# Side chains at the interface of an HDDC2 minibinder

The target was the 5'-deoxynucleotidase HDDC2.

Target sequence: MYRMAMMALVTEDKGLNKDRCIRLALVHDMAECIVGDIAPADNIPKEEKHRREETAMQQLTQLLSEDLGKEIYELWDEYENQSTAEAKFVKQLDQCEMILQAYEYEELENTPGRLQDFFDSTAGKFVHPEILQLVSLINTERKKRIAATSHPPS

Starting binder sequence: GSMISIRDEVIEALAEYLRKNPGASLDELREAAYRRLFEIAEKVGGKDIKTFRRAFSARRLLENPEIYEEIVALIRQQ

The predicted pose of the binder on its target:
């Protein structure tokens, strides 16, 4: 998804490799799409989801040149293991982007607060200062919209 | 199995609306698809994040008139 990669592009954290963050974001989105197309299912345990994603990435990389296939697999593995500051940052970007999607959907359909279960599931997963700031802005705007629905101006 | 197909849900929502409203405009048909997609997203919520993202993605894709008109044309050929 372009939005997560664009969010990585604009980070001001000089301790992160920005190019690496963008590459991680793109490879992660690609792997999620492939698993969703090959083996869509709800209620998959995390271990089985990982195994299916690993299989899909092995299949994909077999279609590529050796060097490119190795690079893509290493980026996927870095994200799955959460082994670097870049991977941990990109995971928080992904979850922040999901919160933003849920808020946008509520606004698009004029249904403030109706997707609260989605927000509850992601509470407490953010530590990076830039991401905490974005999440705080989203939550603040959303709370205003919910409050406006409860006490409409009359 | 119990998997929700967003593509099939959109096609069914449009086809059902056309059967009940044969003269429906493209805008009316698109609104019917929008309603079905949000109902799915609300029903699954955080319990099925992948279906939620697919519903929202489909909602955004249907804003593109070229994509939407192709889908409607395929339904009308049935």
């Amino acid at each position: 998804m372009y939005r997560m990669a664009m969010m990585a592009l604009v980070t001001e954290d000089k301790g992160l490799n920005k190019d690496r963050c963008i590459r991680l974001a793109l490879v992660h989105d690609m792997a999620e799409c492939i698993v969703g197309d090959i083996a869509p299912a709800d209620n998959i345990p995390k271990e089985e989801k990982h195994r299916r994603e690993e299989t899909a990435m092995q299949q994909l990389t077999q279609l590529l040149s050796e060097d490119l296939g190795k690079e893509i697999y290493e980026l996927w593995d870095e994200y799955e293991n959460q082994s670097t500051a870049e991977a941990k940052f990109v995971k928080q970007l992904d979850q922040c982007e999901m919160i933003l999607q849920a808020y946008e959907y509520e606004e698009l359909e004029n249904t403030p607060g109706r997707l609260q279960d989605f927000f509850d599931s992601t509470a407490g997963k953010f530590v990076h200062p830039e991401i905490l700031q974005l999440v705080s802005l989203i939550n603040t705007e959303r709370k205003k919209r919910i409050a406006a629905t409860s006490h409409p101006p009359s | 199995g119990s998997m929700i197909s967003i593509r099939d849900e959109v096609i069914e929502a449009l086809a059902e609306y056309l059967r009940k409203n044969p003269g429906a405009s493209l805008d009316e048909l698109r609104e019917a698809a929008y309603r079905r997609l949000f109902e799915i997203a609300e029903k699954v919520g955080g319990k099925d994040i992948k279906t939620f993202r697919r519903a929202f993605s489909a909602r955004r894709l249907l804003e593109n008139p070229e994509i939407y008109e192709e889908i409607v044309a395929l339904i009308r050929q049935q």

All structures and binding outcomes here are computed predictions, and none was measured in an assay.

## The surface around target Tyr105

The first mutant paired Y34H with F56L, which probably improved binding, according to the prediction. The binder's His34 only grazed target Glu109, as the tyrosine had, and Leu56 rested against target Gln101 and Tyr105, like the phenylalanine before it. Nearby, binder Arg60 gained a salt bridge to target Glu104. The smaller leucine may have made room for that pairing, though neither replacement was tested alone. Both were carried forward.

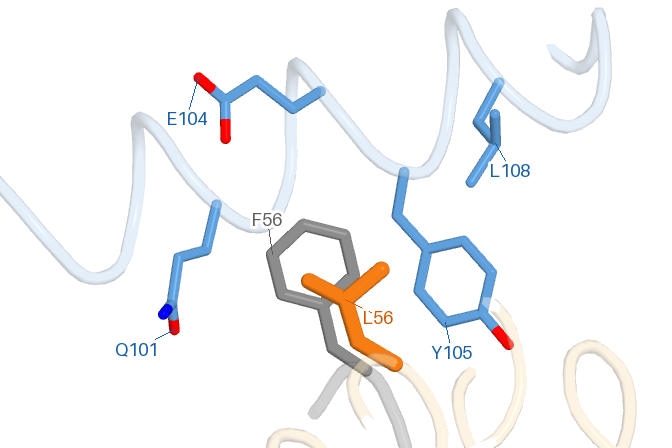
F56L beside target Gln101, Glu104, Tyr105 and Leu108, with the old side chain gray, the new one orange and target residues blue. Dashes in these pictures mark polar contacts in a single prediction; some don't hold up in repeat predictions, and the text doesn't count them.

The R59F change sharply decreased the binder's predicted affinity. Arg59, on helix 3, had lain against target Tyr105, Leu108 and Glu109 and formed a salt bridge with the glutamate. With phenylalanine there, no reliable bound structure emerged. An aromatic ring offers packing but no charge, so the lost salt bridge is a plausible cause. Arg59 stayed.

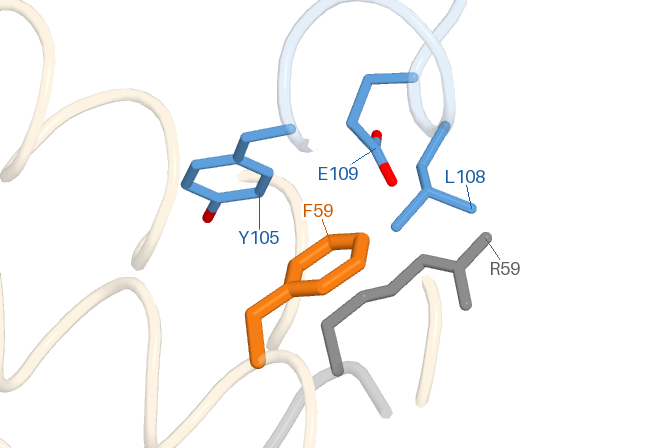
R59F with target Tyr105, Leu108 and Glu109.

A mutant carrying F38L, F52L and R54E was predicted to bind far less tightly than the best design so far, and was dropped. Binder Phe38, on helix 2, had packed against target Tyr105, Glu109, Thr111, Arg114 and Leu115. From helix 3, Phe52 had covered target Gln101, Ala102, Tyr105, Leu115 and Phe118, while Arg54 only brushed target Gly36. The mutant could not be placed with confidence. Shrinking both rings may have hollowed out the interface, and a new negative charge may also have suited this acidic site poorly.

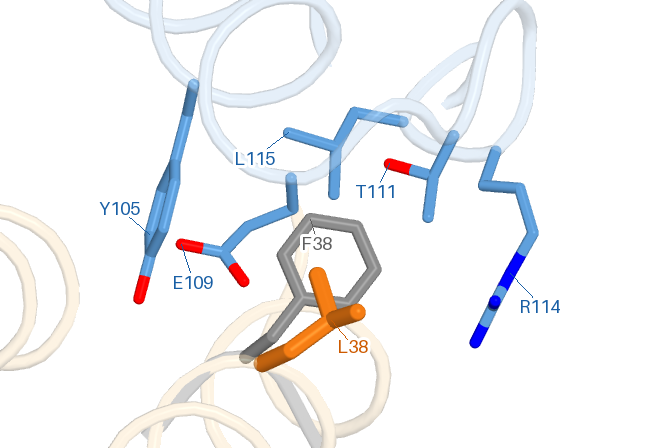
F38L, laid onto the earlier pose, among target Tyr105, Glu109, Thr111, Arg114 and Leu115.

With K50R, F52L and A55Y, all on helix 3, the modelled grip was much looser than before. Binder Lys50 and Ala55 had made only glancing contact with target Gly36 and Tyr105, respectively, whereas Phe52 had been extensively packed. Losing that ring was again a likely cost, although a bulky tyrosine at position 55 could also have crowded the interface. There was no dependable structure to decide between them, and none of the replacements was kept.

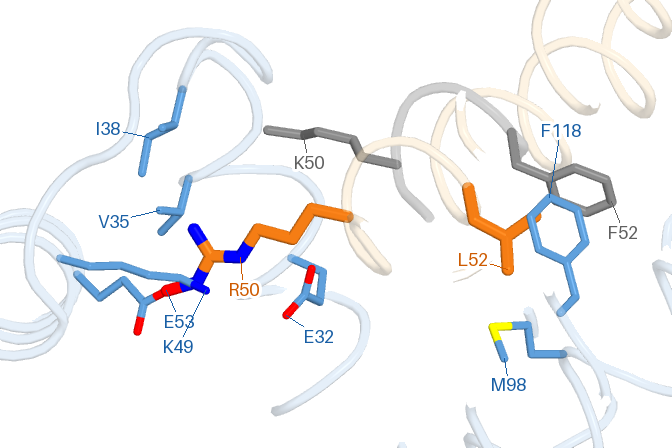
F52L and K50R with target residues including Glu32, Val35, Met98 and Phe118.

## The flanks of helix 3

For G45Y with T51K, the computed verdict was far worse. Gly45, in the binder's loop before helix 3, had just reached target Phe118, and binder Thr51 had no lasting partner. Those contacts do not explain why the mutant found no convincing position. Glycine can adopt backbone angles that are difficult for other residues, so the loop may have been strained. The pair was discarded.

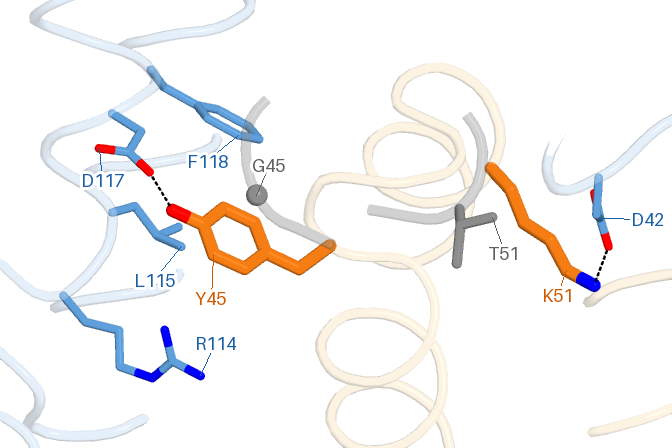
G45Y and T51K with target Asp42, Arg114, Leu115, Asp117 and Phe118.

Combining E12K, F38E and I49M greatly reduced predicted target engagement and left the bound arrangement uncertain. Binder Glu12, on helix 1, had no steady contact, while Ile49, on helix 3, had leaned on target Met98. F38E was the likeliest culprit, though it was not isolated: it put a carboxylate where a ring had lain against target Tyr105 and Leu115, close to acidic Glu109. All three replacements were set aside.

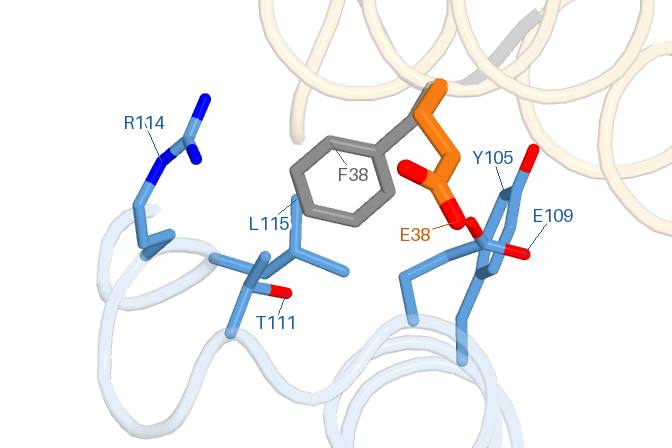
F38E, overlaid on the earlier pose, with target Tyr105, Glu109, Thr111, Arg114 and Leu115.

M3Y probably made no difference to binding, as modelled. Met3, near the binder's N-terminus, had packed against target Pro40, and the tyrosine only skimmed that proline and target Asp42. Meanwhile, binder Ile49 picked up contact with target Phe118. A small loss and a small gain may have cancelled, or position 3 may contribute little. Met3 was retained.

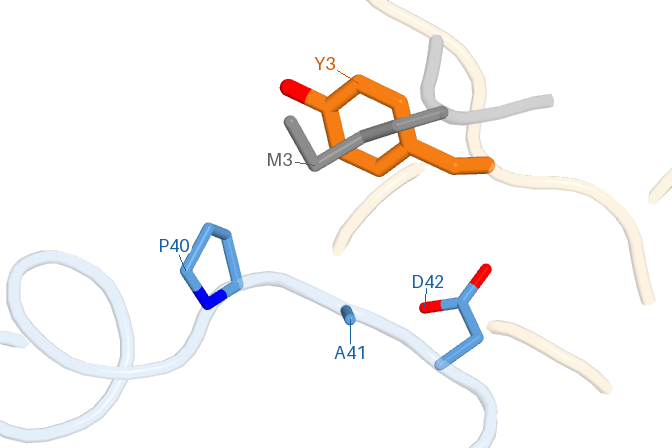
M3Y near target Pro40, Ala41 and Asp42.

Together, the M3L, A55V and R59L changes strongly decreased the binder's expected affinity, and they were not kept. Met3 had rested on target Pro40 and Ala55 had grazed target Tyr105, but their successors' contacts could not be assigned reliably. Like phenylalanine earlier, leucine at position 59 could not form the salt bridge to target Glu109. That fits a need for positive charge there, although the other replacements may have contributed.

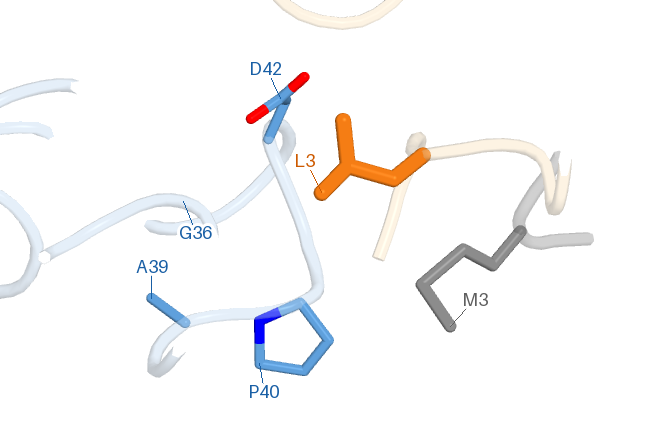
M3L, laid onto the earlier pose, with target Gly36, Ala39, Pro40 and Asp42.

The L56W mutant was predicted to bind less tightly than the best design so far. Tryptophan kept leucine's contacts with target Gln101 and Tyr105 and spread onto target Glu104 and Leu108, but binder Arg60 lost its salt bridge to Glu104. The large ring seems to have displaced a charge pair worth more than the added packing. Leu56 stayed.

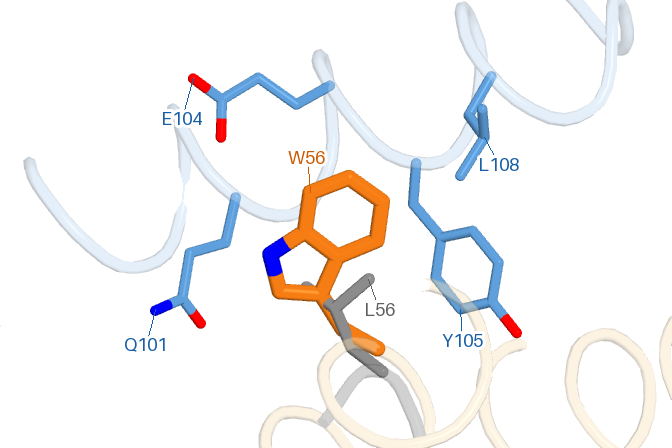
L56W with target Gln101, Glu104, Tyr105 and Leu108.

## The binder loop before helix 3

With D48Y, the modelled grip on the target was tighter than before. Binder Asp48 had sat close to target Asp42, one negative charge beside another. Tyrosine removed that pairing and lay along target Asp37, Ile38, Ala39 and Pro40. Its neighbours changed too: binder Lys50 gained a salt bridge to target Asp29 and packing against Asp37, and binder Thr51 gained a backbone hydrogen bond to target Asp37. Less repulsion and more contact apparently outweighed binder Phe52 losing touch with target Leu115. Tyr48 was carried forward.

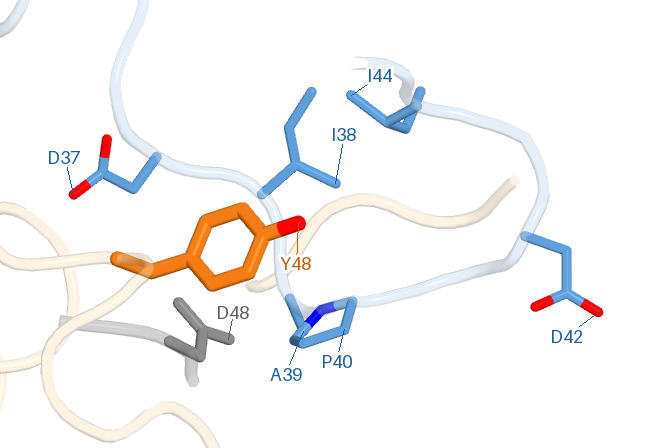
D48Y with target Asp37, Ile38, Ala39, Pro40, Asp42 and Ile44.

For G46P with L56F, the computed call was far worse, and the pair was rejected. Gly46, in the binder's loop, had only lightly touched target Met98 and Phe118, while Leu56 had packed against target Gln101 and Tyr105. Proline restricts the backbone, and phenylalanine restored the starting bulk at position 56. Without a trustworthy bound structure, this mutant alone could not show which change mattered.

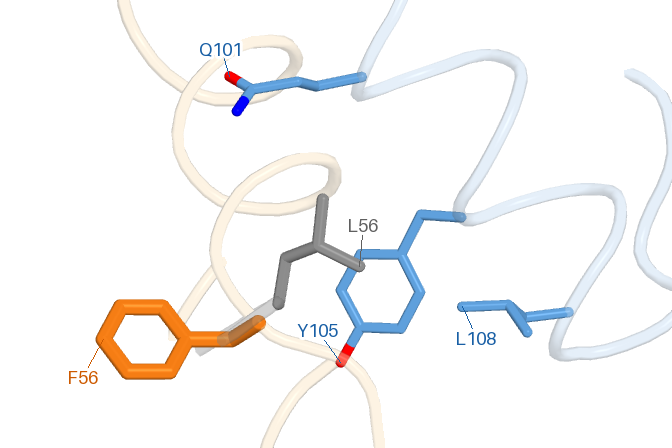
L56F, overlaid on the earlier pose, with target Gln101, Tyr105 and Leu108.

The effect of G46P, I49V and I75A was improved predicted engagement relative to the best design so far. Where glycine had made little contact, binder Pro46 settled against target Asp117, Phe118 and Ser121. Val49 kept isoleucine's contact with target Met98, and position 75, on helix 4, had no steady partner before or after. Proline's packing and stiffness offer a plausible explanation, but the credit belongs to the set, and all three were kept. In hindsight, the preceding loss more likely came from Phe56, or from its combination with proline.

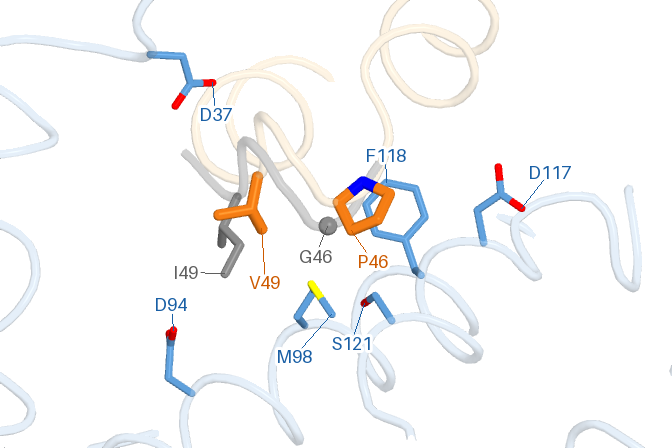
G46P and I49V with target residues including Met98, Asp117, Phe118 and Ser121.

## The aromatic centre and its charged neighbours

M3W, R53G and R59M probably impaired binding, and the predicted loss was large. Binder Arg53 had formed a salt bridge with target Asp94 and hydrogen bonds to that residue's backbone and to target Gln101. Arg59 had paired with target Glu109, while Met3 by now only skirted target Val35, Gly36 and Asp37. Removing both arginines, and putting a flexible glycine into helix 3, could explain why no clear binding position remained. The mutant was dropped.

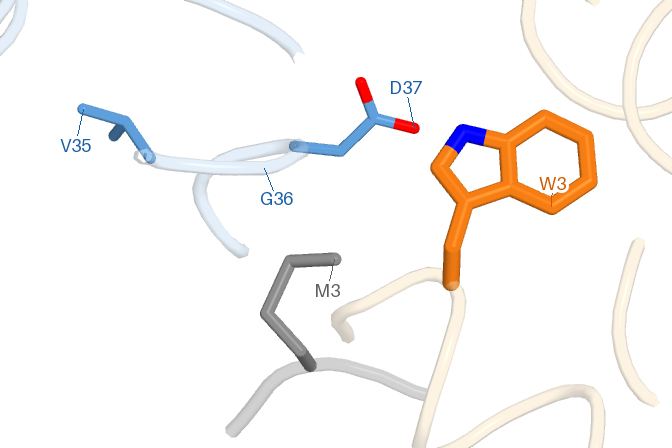
M3W, laid onto the earlier pose, near target Val35, Gly36 and Asp37.

The P46L and F52Y changes steeply decreased the binder's computed affinity, and neither was kept. Pro46 had lain against target Asp117, Phe118 and Ser121, and Phe52 against target Gln101, Ala102, Tyr105 and Phe118. The new contacts were too uncertain to interpret. Leucine may have loosened the loop, and tyrosine may have pushed a hydroxyl into a site with no room or partner for it.

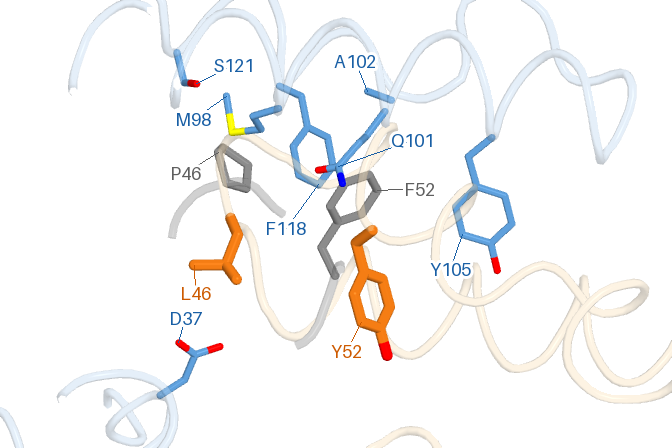
F52Y and P46L, overlaid on the earlier pose, with target residues including Ala102, Tyr105, Phe118 and Ser121.

A mutant with F38E, K47D and Y48R was expected to bind far less tightly than the best design so far, and was discarded. Binder Lys47 had no regular contact, but Phe38 had covered the patch around target Tyr105 and Leu115, and Tyr48 had rested on target Asp37, Ala39 and Pro40. No credible complex formed in the prediction, plausibly because both packed rings had given way to charged side chains, which are costly to shield from water.

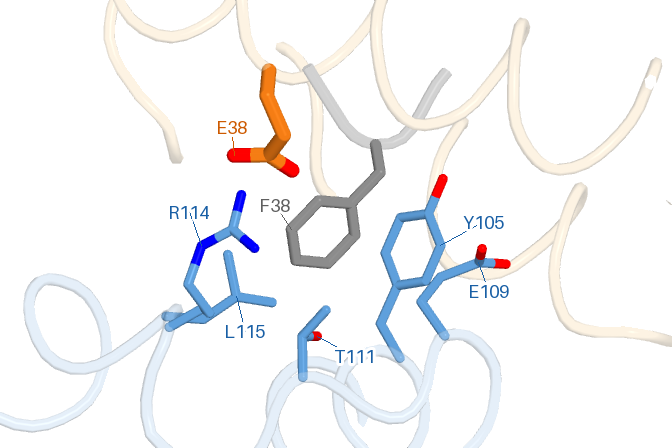
F38E, laid onto the earlier pose, beside target Tyr105, Glu109, Thr111, Arg114 and Leu115.

The F52W mutant's predicted grip was looser than before. Tryptophan still touched target Gln101 and Phe118 and reached Met98, but it gave up phenylalanine's contacts with target Ala102 and Tyr105. Binder Val49 also came away from target Met98, and binder Arg53 lost its hydrogen bond to the backbone of target Asp94. The larger ring apparently sat differently and disturbed its neighbours. Phe52 stayed.

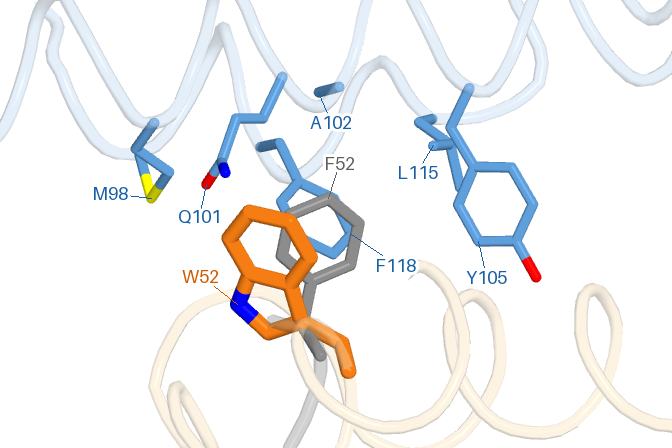
F52W with target Met98, Gln101, Ala102, Tyr105, Leu115 and Phe118.

## The whole interface

The best design overall carried Y34H, G46P, D48Y, I49V, F56L and I75A. It ranked far above the starting binder in predicted binding, with a confidently modelled interface.

Final binder sequence: GSMISIRDEVIEALAEYLRKNPGASLDELREAAHRRLFEIAEKVGPKYVKTFRRALSARRLLENPEIYEEIVALARQQ

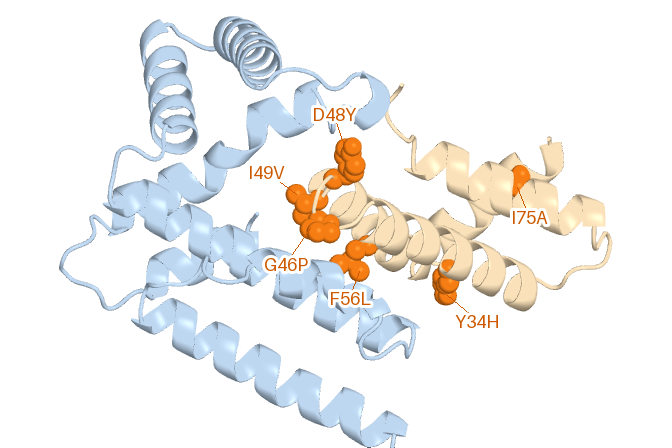
The whole final complex, with the target pale blue, the binder pale orange and side chains that differ from the start as orange spheres.

The predictions favored a binder with phenylalanines at positions 38 and 52, together covering the surface around target Tyr105, Leu115 and Phe118. Every mutant that replaced either did worse, although only F52W tested one alone. Binder Leu37 and Phe38 added backbone hydrogen bonds to target Tyr105.

Around that centre, they favored complementary charges. Binder Lys50, Arg53, Arg59 and Arg60 paired with target Asp29, Asp94, Glu109 and Glu104, respectively, and binder Glu42 paired with target Arg114. In the binder's loop, they favored Tyr48 against the target stretch from Asp37 to Pro40. With less direct evidence, they also supported a rigid Pro46 beside target Phe118 and a compact Leu56 beside target Gln101 and Tyr105.

The predictions argued against an acidic residue at binder position 48, a hydrophobic substitute for Arg59 and tryptophan at position 52 or 56. At those last two positions, a larger ring reached new target residues but cost interactions that neighbouring side chains had been making.